# Mutating a minibinder against TsaB

Our target is TsaB from Phnomibacter, the dimerization subunit (type 1) of the tRNA (adenosine(37)-N6)-threonylcarbamoyltransferase complex.

Target sequence: MSTILCIDTAGEQGMLLLMQQGECVAMRSNPEQQTHAAFLQPAIADMLQQTGIAMKNIQAVAVSNGPGSYTGLRVGLAAAKGLCFALNIRLITLGTLDIMAKAMHQLQPAADAYCPMIDARRMEVFTALYNNALQQLHAPAAVLLDEQFLQTERTTQRIVYAGSGAAKWTTLIKENNLIISEAAWRDAFVTLAGQAFQLQQWADTAYAEPFYCKAFYQPVKKTAE

Starting binder: MTDFEKAVLNIINFSYTGDLKSLRRFLRYLEEAKERGDMEVYEKLKALQEFREEDRERERRRQ

Predicted starting complex, target first:
């Protein structure tokens, strides 16, 4: 019987899930990004008490590892690593853009491609591009949005956009974006965490680190000409 | 939740928030385990405290 605790504090909406046998059996969410740190301890305790699942029966912790909020990623990974160490269990890290792309595919399975976008302030986003089979066509990167972004792909493919950074992009290109529901996010996380557990895709508990999109962002030098 | 489990959550919370109340609760659980002679729990909590400190040091060095 697989019991997995899932932690996602990478974005504006914080989420905790408790899974058994590939199904979500409890969920807590936090809508205030700056309070994600204070949210985790009481929410984990409440979920365990409400479900009657003992902490010792957790077999893995899955955590959203970024890109996303610098502080939120640090909080979520620190909690996950501490629990994994204390309980002597496995850590699973999941890419935040991978979770978004999975949720987008569940909501609109007929699209040619999925382009999740996380707000990185100003006209920047953290983004990747996935085909209909959810293979990465473009790896996660920090991108400065302009009308040339994805120009070739946009003319040949039906691309769906979603996430906290999508509105400024879709306003620029005069398109609509998809809203990822809480249920779609939950179901995507559960599916990916369950798959990673079954495939034994473990992270290194001691050395796992957040995927900091700040490390991918390099200010573009002004043209020196 | 057991005292061990509460201690685990408190030291984890201190690690990422700096909340001194959480640290004080953790240290109280640690002391109480030692006082009652529960050395298995005591050693587990000490090891967790050391892991959290090592993890913070690794994070600081990466920056």
């Amino acid at each position: 019987m697989s019991t997995i605790l899932c932690i996602d504090t990478a974005g504006e909406q914080g989420m905790l899930l408790l899974m058994q046998q590939g199904e979500c059996v409890a969920m807590r969410s936090n809508p205030e990004q700056q309070t994600h740190a204070a949210f985790l301890q009481p929410a984990i305790a409440d979920m365990l008490q409400q479900t009657g699942i003992a902490m010792k029966n957790i077999q893995a912790v899955a955590v959203s590892n970024g890109p996303g909020s610098y502080t939120g990623l640090r909080v979520g990974l620190a909690a996950a690593k501490g629990l994994c160490f204390a309980l002597n269990i496995r850590l699973i890290t999941l890419g935040t853009l991978d979770i978004m792309a999975k949720a987008m595919h569940q909501l609109q399975p007929a699209a040619d491609a999925y382009c999740p976008m996380i707000d990185a302030r100003r006209m920047e986003v953290f983004t990747a591009l996935y085909n209909n089979a959810l293979q990465q066509l473009h790896a996660p990167a920090a991108v400065l949005l302009d009308e040339q972004f994805l120009q070739t792909e946009r003319t040949t493919q039906r691309i769906v956009y979603a996430g906290s950074g999508a509105a400024k992009w879709t306003t620029l290109i005069k398109e609509n974006n998809l809203i990822i529901s809480e249920a779609a996010w939950r179901d995507a996380f559960v599916t990916l965490a369950g798959q990673a557990f079954q495939l034994q895709q473990w992270a290194d508990t001691a050395y796992a680190e957040p995927f900091y999109c700040k490390a991918f962002y390099q200010p573009v030098k002004k043209t020196a000409e | 939740m057991t005292d061990f489990e509460k201690a685990v959550l408190n030291i984890i919370n201190f690690s990422y928030t700096g909340d001194l109340k959480s640290l004080r609760r953790f240290l109280r659980y640690l002391e109480e385990a030692k006082e009652r002679g529960d050395m298995e729990v005591y050693e587990k909590l000490k090891a967790l405290q050391e892991f959290r400190e090592e993890d913070r040091e690794r994070e600081r060095r990466r920056q």

Every structure and outcome we discuss is a prediction, with no measurement behind it.

## p.Glu5Val

Our first candidate, p.Glu5Val, is computed to be strongly unfavorable. In the binder's first helix, Glu5 touches target Met55 and hydrogen-bonds to its backbone. Valine can only touch, and binder Leu9 and Ile12 also lose contacts. The glutamate may be anchoring this helix.

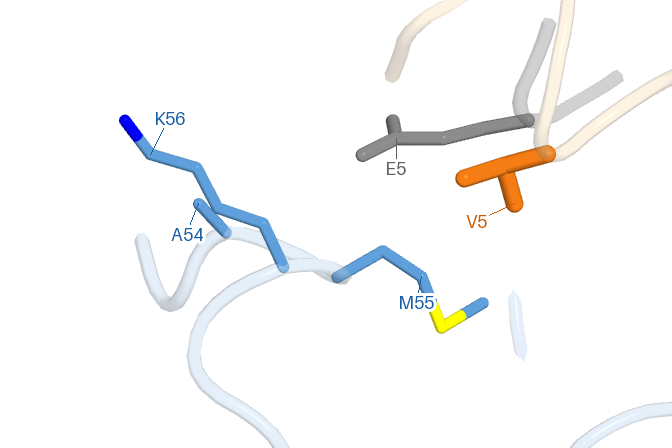
Here is p.Glu5Val beside target Met55 and Lys56, with the old side chain gray, the new one orange and target residues blue. The close-ups each come from a single predicted structure, whose polar contacts are dashed; the text follows the consensus of the predictions, so the two can differ.

## p.Tyr16Phe + p.Arg58Lys

This pair is computed to be unfavorable. Without its hydroxyl, binder residue 16 keeps target Val75 and Ala78 but leaves Ala37, Leu40 and Ala79. In the binder's third helix, Lys58 preserves the hydrogen bond to target Ala206's backbone, but stops resting against Ala206 and Tyr207. Either loss could matter.

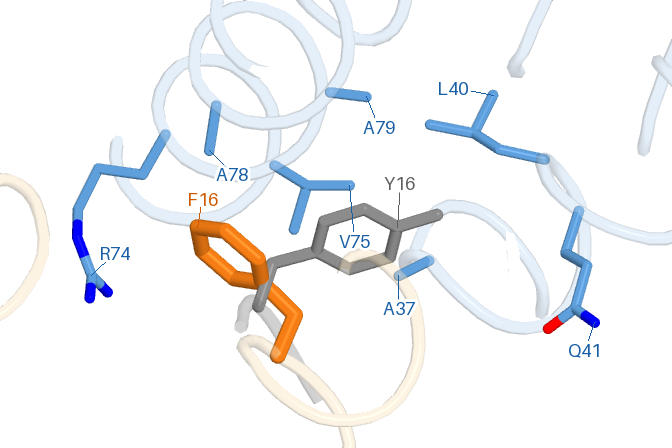
We see p.Tyr16Phe among target Ala37, Leu40, Val75, Ala78 and Ala79.

## p.Glu5Leu + p.Glu59Tyr

Together, these mutations are computed to be very unfavorable. The binder cannot be placed reliably, so we have no new contacts to read. Leucine cannot make Glu5's hydrogen bond, nor tyrosine Glu59's salt bridge with target Arg74.

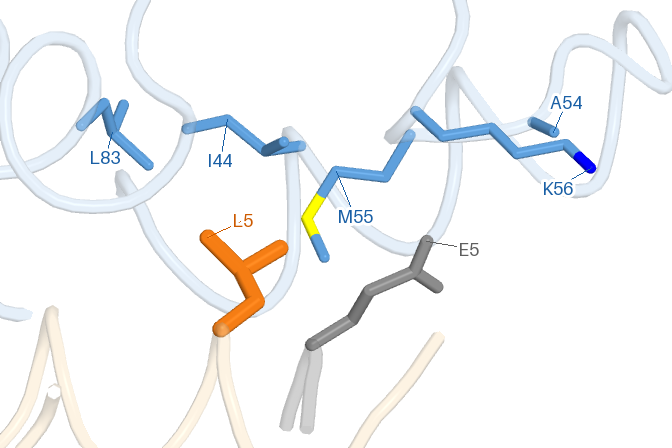
This view shows p.Glu5Leu near target Met55 and Lys56.

## p.Asp55Glu + p.Arg58Asn

Here the change is computed to be unfavorable. Binder Glu55 retains the salt bridge with target Lys81, but the short Asn58 gives up Arg58's hold on target Ala206 and Tyr207. That lost reach is the likelier cause.

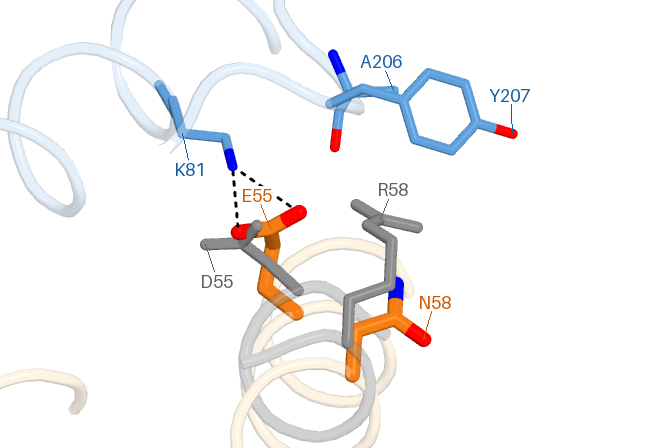
Mutations p.Asp55Glu + p.Arg58Asn appear with target Lys81, Ala206 and Tyr207.

## p.Thr17Ser

Removing one methyl group is computed to be favorable, and this candidate becomes the reference, our best design so far. Binder Thr17 rests against target Ala37, whereas serine only grazes it. Farther away, binder Phe51 gains target Thr205. Perhaps the smaller residue lets the binder settle differently.

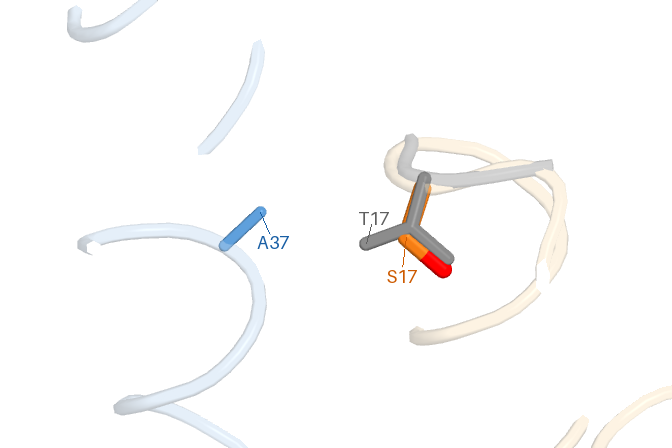
Here p.Thr17Ser sits beside target Ala37.

## p.Phe4Tyr + p.Glu59Gln

Against the new reference, this candidate is computed to be unfavorable. Binder Phe4 only brushes target Ala86, and tyrosine adds a hydrogen bond to that residue's backbone. But neutral Gln59 forfeits the salt bridge with target Arg74, and binder Phe51 loses Thr205. These losses may outweigh the gain.

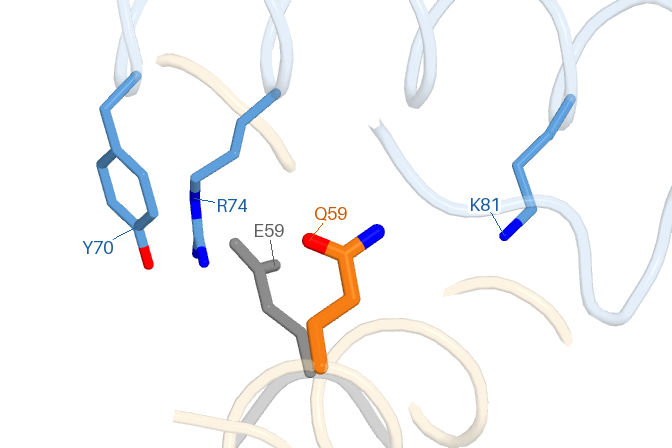
We see p.Glu59Gln with target Tyr70, Arg74 and Lys81.

## p.Phe51Leu + p.Arg52Gln

The result is computed to be strongly unfavorable. Binder Phe51 spans target Lys81, Phe85, Thr205 and Ala206, while leucine reaches only Phe85. Gln52 loosens Arg52's contact with target Ala78, and binder Arg58 loses its backbone bond. New contacts from binder Lys44 evidently fail to compensate.

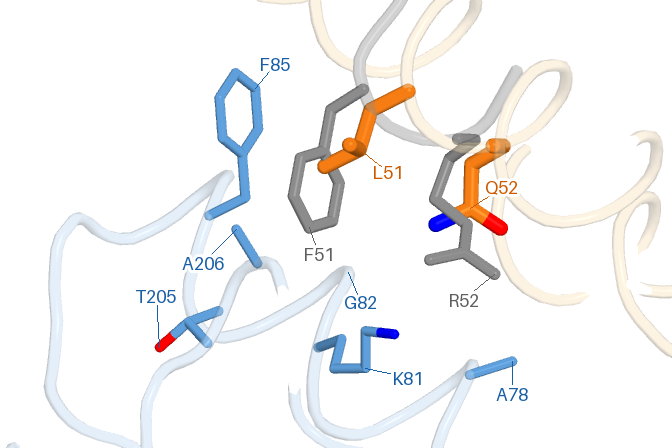
Target Ala78, Lys81, Phe85, Thr205 and Ala206 surround p.Phe51Leu + p.Arg52Gln.

## p.Leu9Phe + p.Ala47Leu

Enlarging these two side chains is computed to be unfavorable. Binder Phe9 adds target Ile44 and Leu83 to Leu9's partners, Gln41 and Met55. Residue 47 still meets target Phe85. However, binder Asn13 loses Gln41 and Ile12 loses Leu83, so the ring may crowd its neighbors.

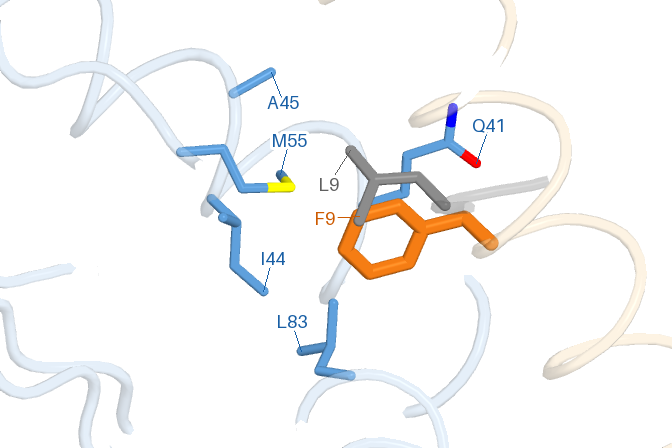
This is p.Leu9Phe among target Gln41, Ile44, Met55 and Leu83.

## p.Glu43Asn + p.Leu48Thr

This combination is computed to be favorable, and both mutations enter the reference. Binder residue 43 has no lasting partner either way. Thr48 keeps Leu48's contacts with target Phe85 and Ala86 but releases Gly82. Meanwhile, binder Asn10 hydrogen-bonds to target Gln41, and Lys44 to the backbone of target Phe85. Less bulk may improve the fit, though we cannot separate the two mutations.

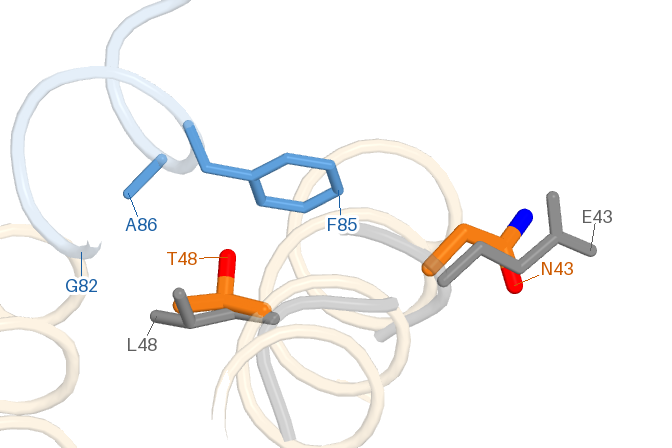
The pair p.Glu43Asn + p.Leu48Thr is shown with target Gly82, Phe85 and Ala86.

## p.Phe4Leu + p.Phe51Ile

Replacing both rings is computed to be highly unfavorable, and no dependable binding arrangement emerges. In the reference, binder Phe4 just skims target Ala86 and Leu87, whereas Phe51 is thoroughly engaged. We therefore suspect position 51.

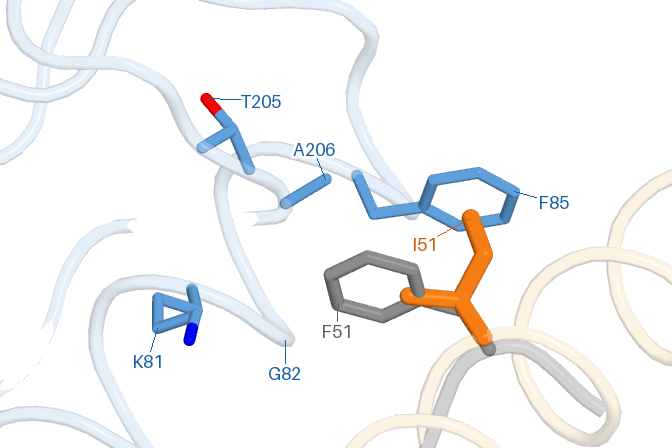
With the variant laid onto the earlier design's pose, p.Phe51Ile lies near target Lys81, Phe85, Thr205 and Ala206.

## p.Ile12Val

This mutation is computed to be neutral, so the reference stands. Binder Val12 keeps target Ala79 and Gly82 but falls short of Leu83, and binder Tyr16 loses a hydrogen bond to target Ala37's backbone. Apparently these losses cost little.

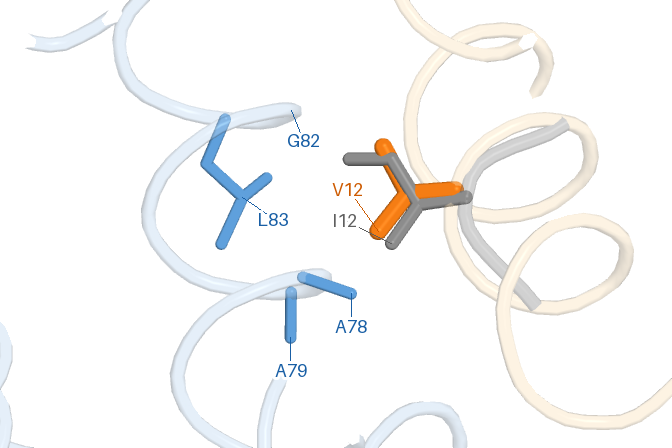
Here p.Ile12Val faces target Ala79, Gly82 and Leu83.

## p.Ile12Val + p.Arg52Met

With p.Arg52Met alongside it, p.Ile12Val is computed to be favorable, and we carry both forward. Val12 behaves as before. Binder Met52 extends Arg52's contact with target Ala78 to Gly82, while binder Tyr16 leaves Ala78 and Glu59 gains a hydrogen bond to target Tyr70. Since valine alone is neutral, methionine probably supplies the benefit: a flexible, nonpolar chain suits this small-residue surface.

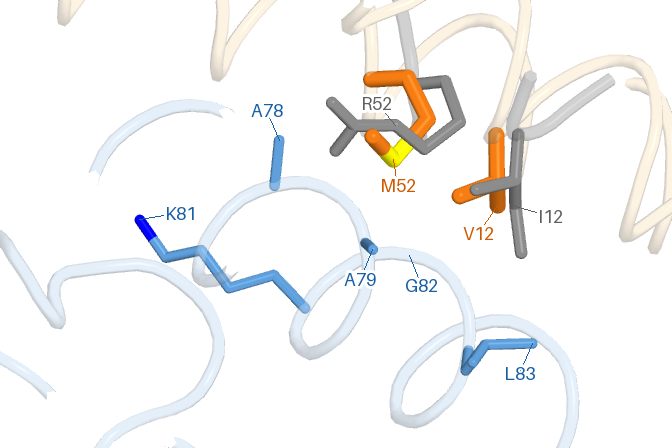
We see p.Ile12Val + p.Arg52Met along target Ala78, Ala79, Gly82 and Leu83.

## p.Asn13Val

This candidate is computed to be unfavorable. Binder Asn13 both touches and hydrogen-bonds to target Gln41, and valine keeps only the touch. Although binder Tyr16 regains its bond to target Ala37, the amide pairing seems to matter more.

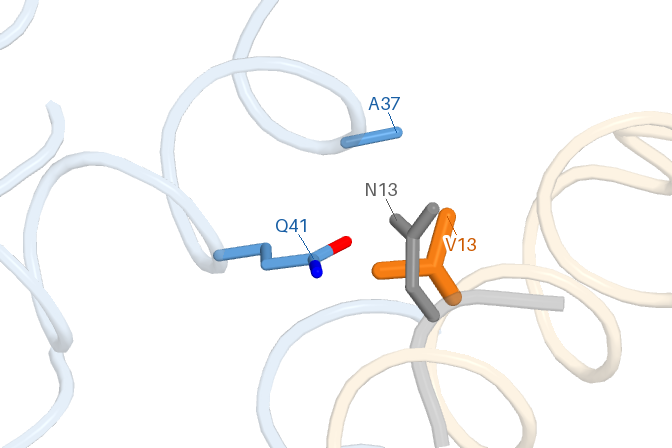
Target Ala37 and Gln41 accompany p.Asn13Val.

## p.Glu5Met + p.Ser17Asn

These mutations are computed to be unfavorable. Binder Met5 keeps target Met55 and adds Ala45, but sacrifices Glu5's backbone hydrogen bond, which in this reference goes to target Lys56. Asn17, like serine, hardly meets target Ala37. Contacts shift along the first helix, and binder Asn13 loses its bond to Gln41. Again, a nonpolar residue seems a poor substitute for Glu5.

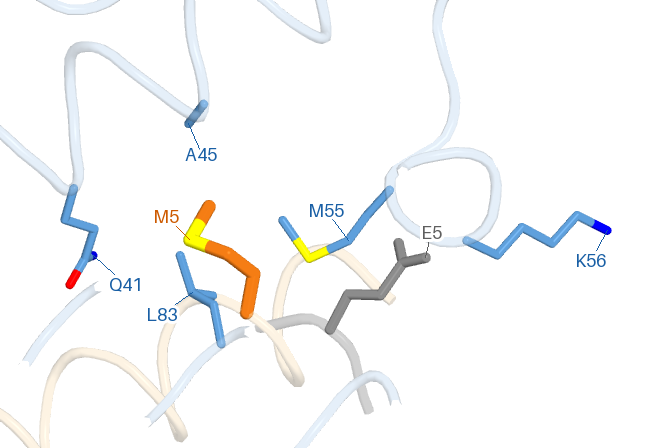
This shows p.Glu5Met near target Ala45, Met55 and Lys56.

## p.Lys44Leu

The effect here is computed to be neutral, and we keep lysine. Binder Lys44 hydrogen-bonds to target Phe85's backbone and leans on Ala86, which leucine only brushes. That bond therefore looks dispensable.

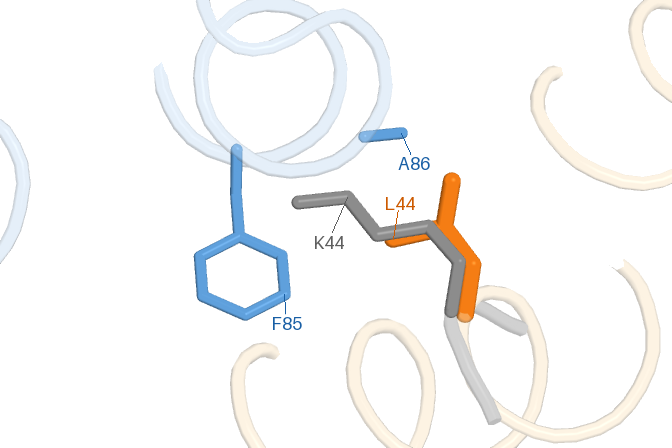
Here is p.Lys44Leu beside target Phe85 and Ala86.

## p.Phe4Gln + p.Phe51Tyr

This candidate is computed to be strongly unfavorable. Binder Gln4 loses Phe4's faint contacts. Tyr51 keeps target Lys81 and Phe85, but trades nonpolar contact with Thr205 and Ala206 for a hydrogen bond to Thr205's backbone. The site may accommodate a hydroxyl poorly, although position 4 could contribute.

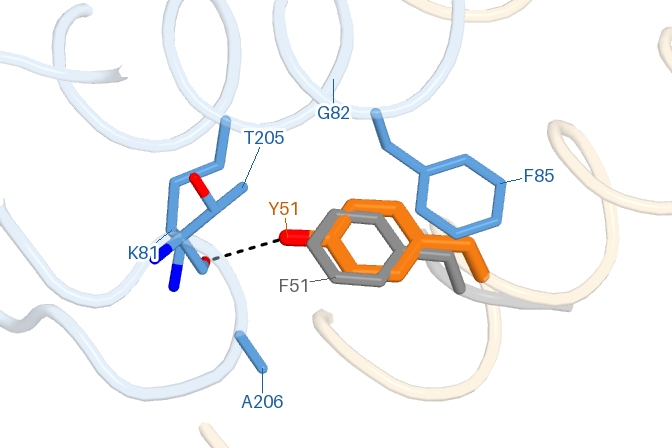
We see p.Phe51Tyr among target Lys81, Phe85, Thr205 and Ala206.

## What the predictions favor

The best design carries p.Ile12Val + p.Thr17Ser + p.Glu43Asn + p.Leu48Thr + p.Arg52Met. It is computed to be much more favorable than the start, with a confidently predicted interface.

Final binder: MTDFEKAVLNIVNFSYSGDLKSLRRFLRYLEEAKERGDMEVYNKLKATQEFMEEDRERERRRQ

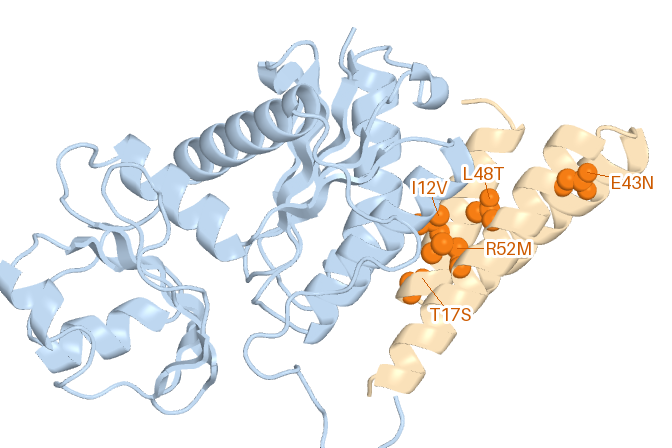
The whole final complex shows the target pale blue, the binder pale orange and side chains that differ from the start as orange spheres.

Along the target helix from Val75 to Ala86, the predictions favor modest, uncharged binder side chains: valine or isoleucine at 12, threonine at 48 and methionine at 52. Serine is preferred at 17, beside target Ala37. The best design also keeps two rings, Tyr16 near target Leu40 and Val75, and Phe51 between target Phe85 and the Thr205–Ala206 loop. Every candidate replacing either fares worse, though always with a second mutation.

Around this core, the predictions favor polar partners: binder Glu5 for the target backbone at Met55 and Lys56, Asn13 for target Gln41, an acid at 55 for target Lys81, Arg58 for target Ala206 and Tyr207, and Glu59 for target Tyr70 and Arg74. Binder position 44 appears tolerant. The changes to avoid are nonpolar residues at 5 or 13 and, less certainly, a shorter side chain at 58, loss of charge at 59, and added bulk at 9 and 47 together.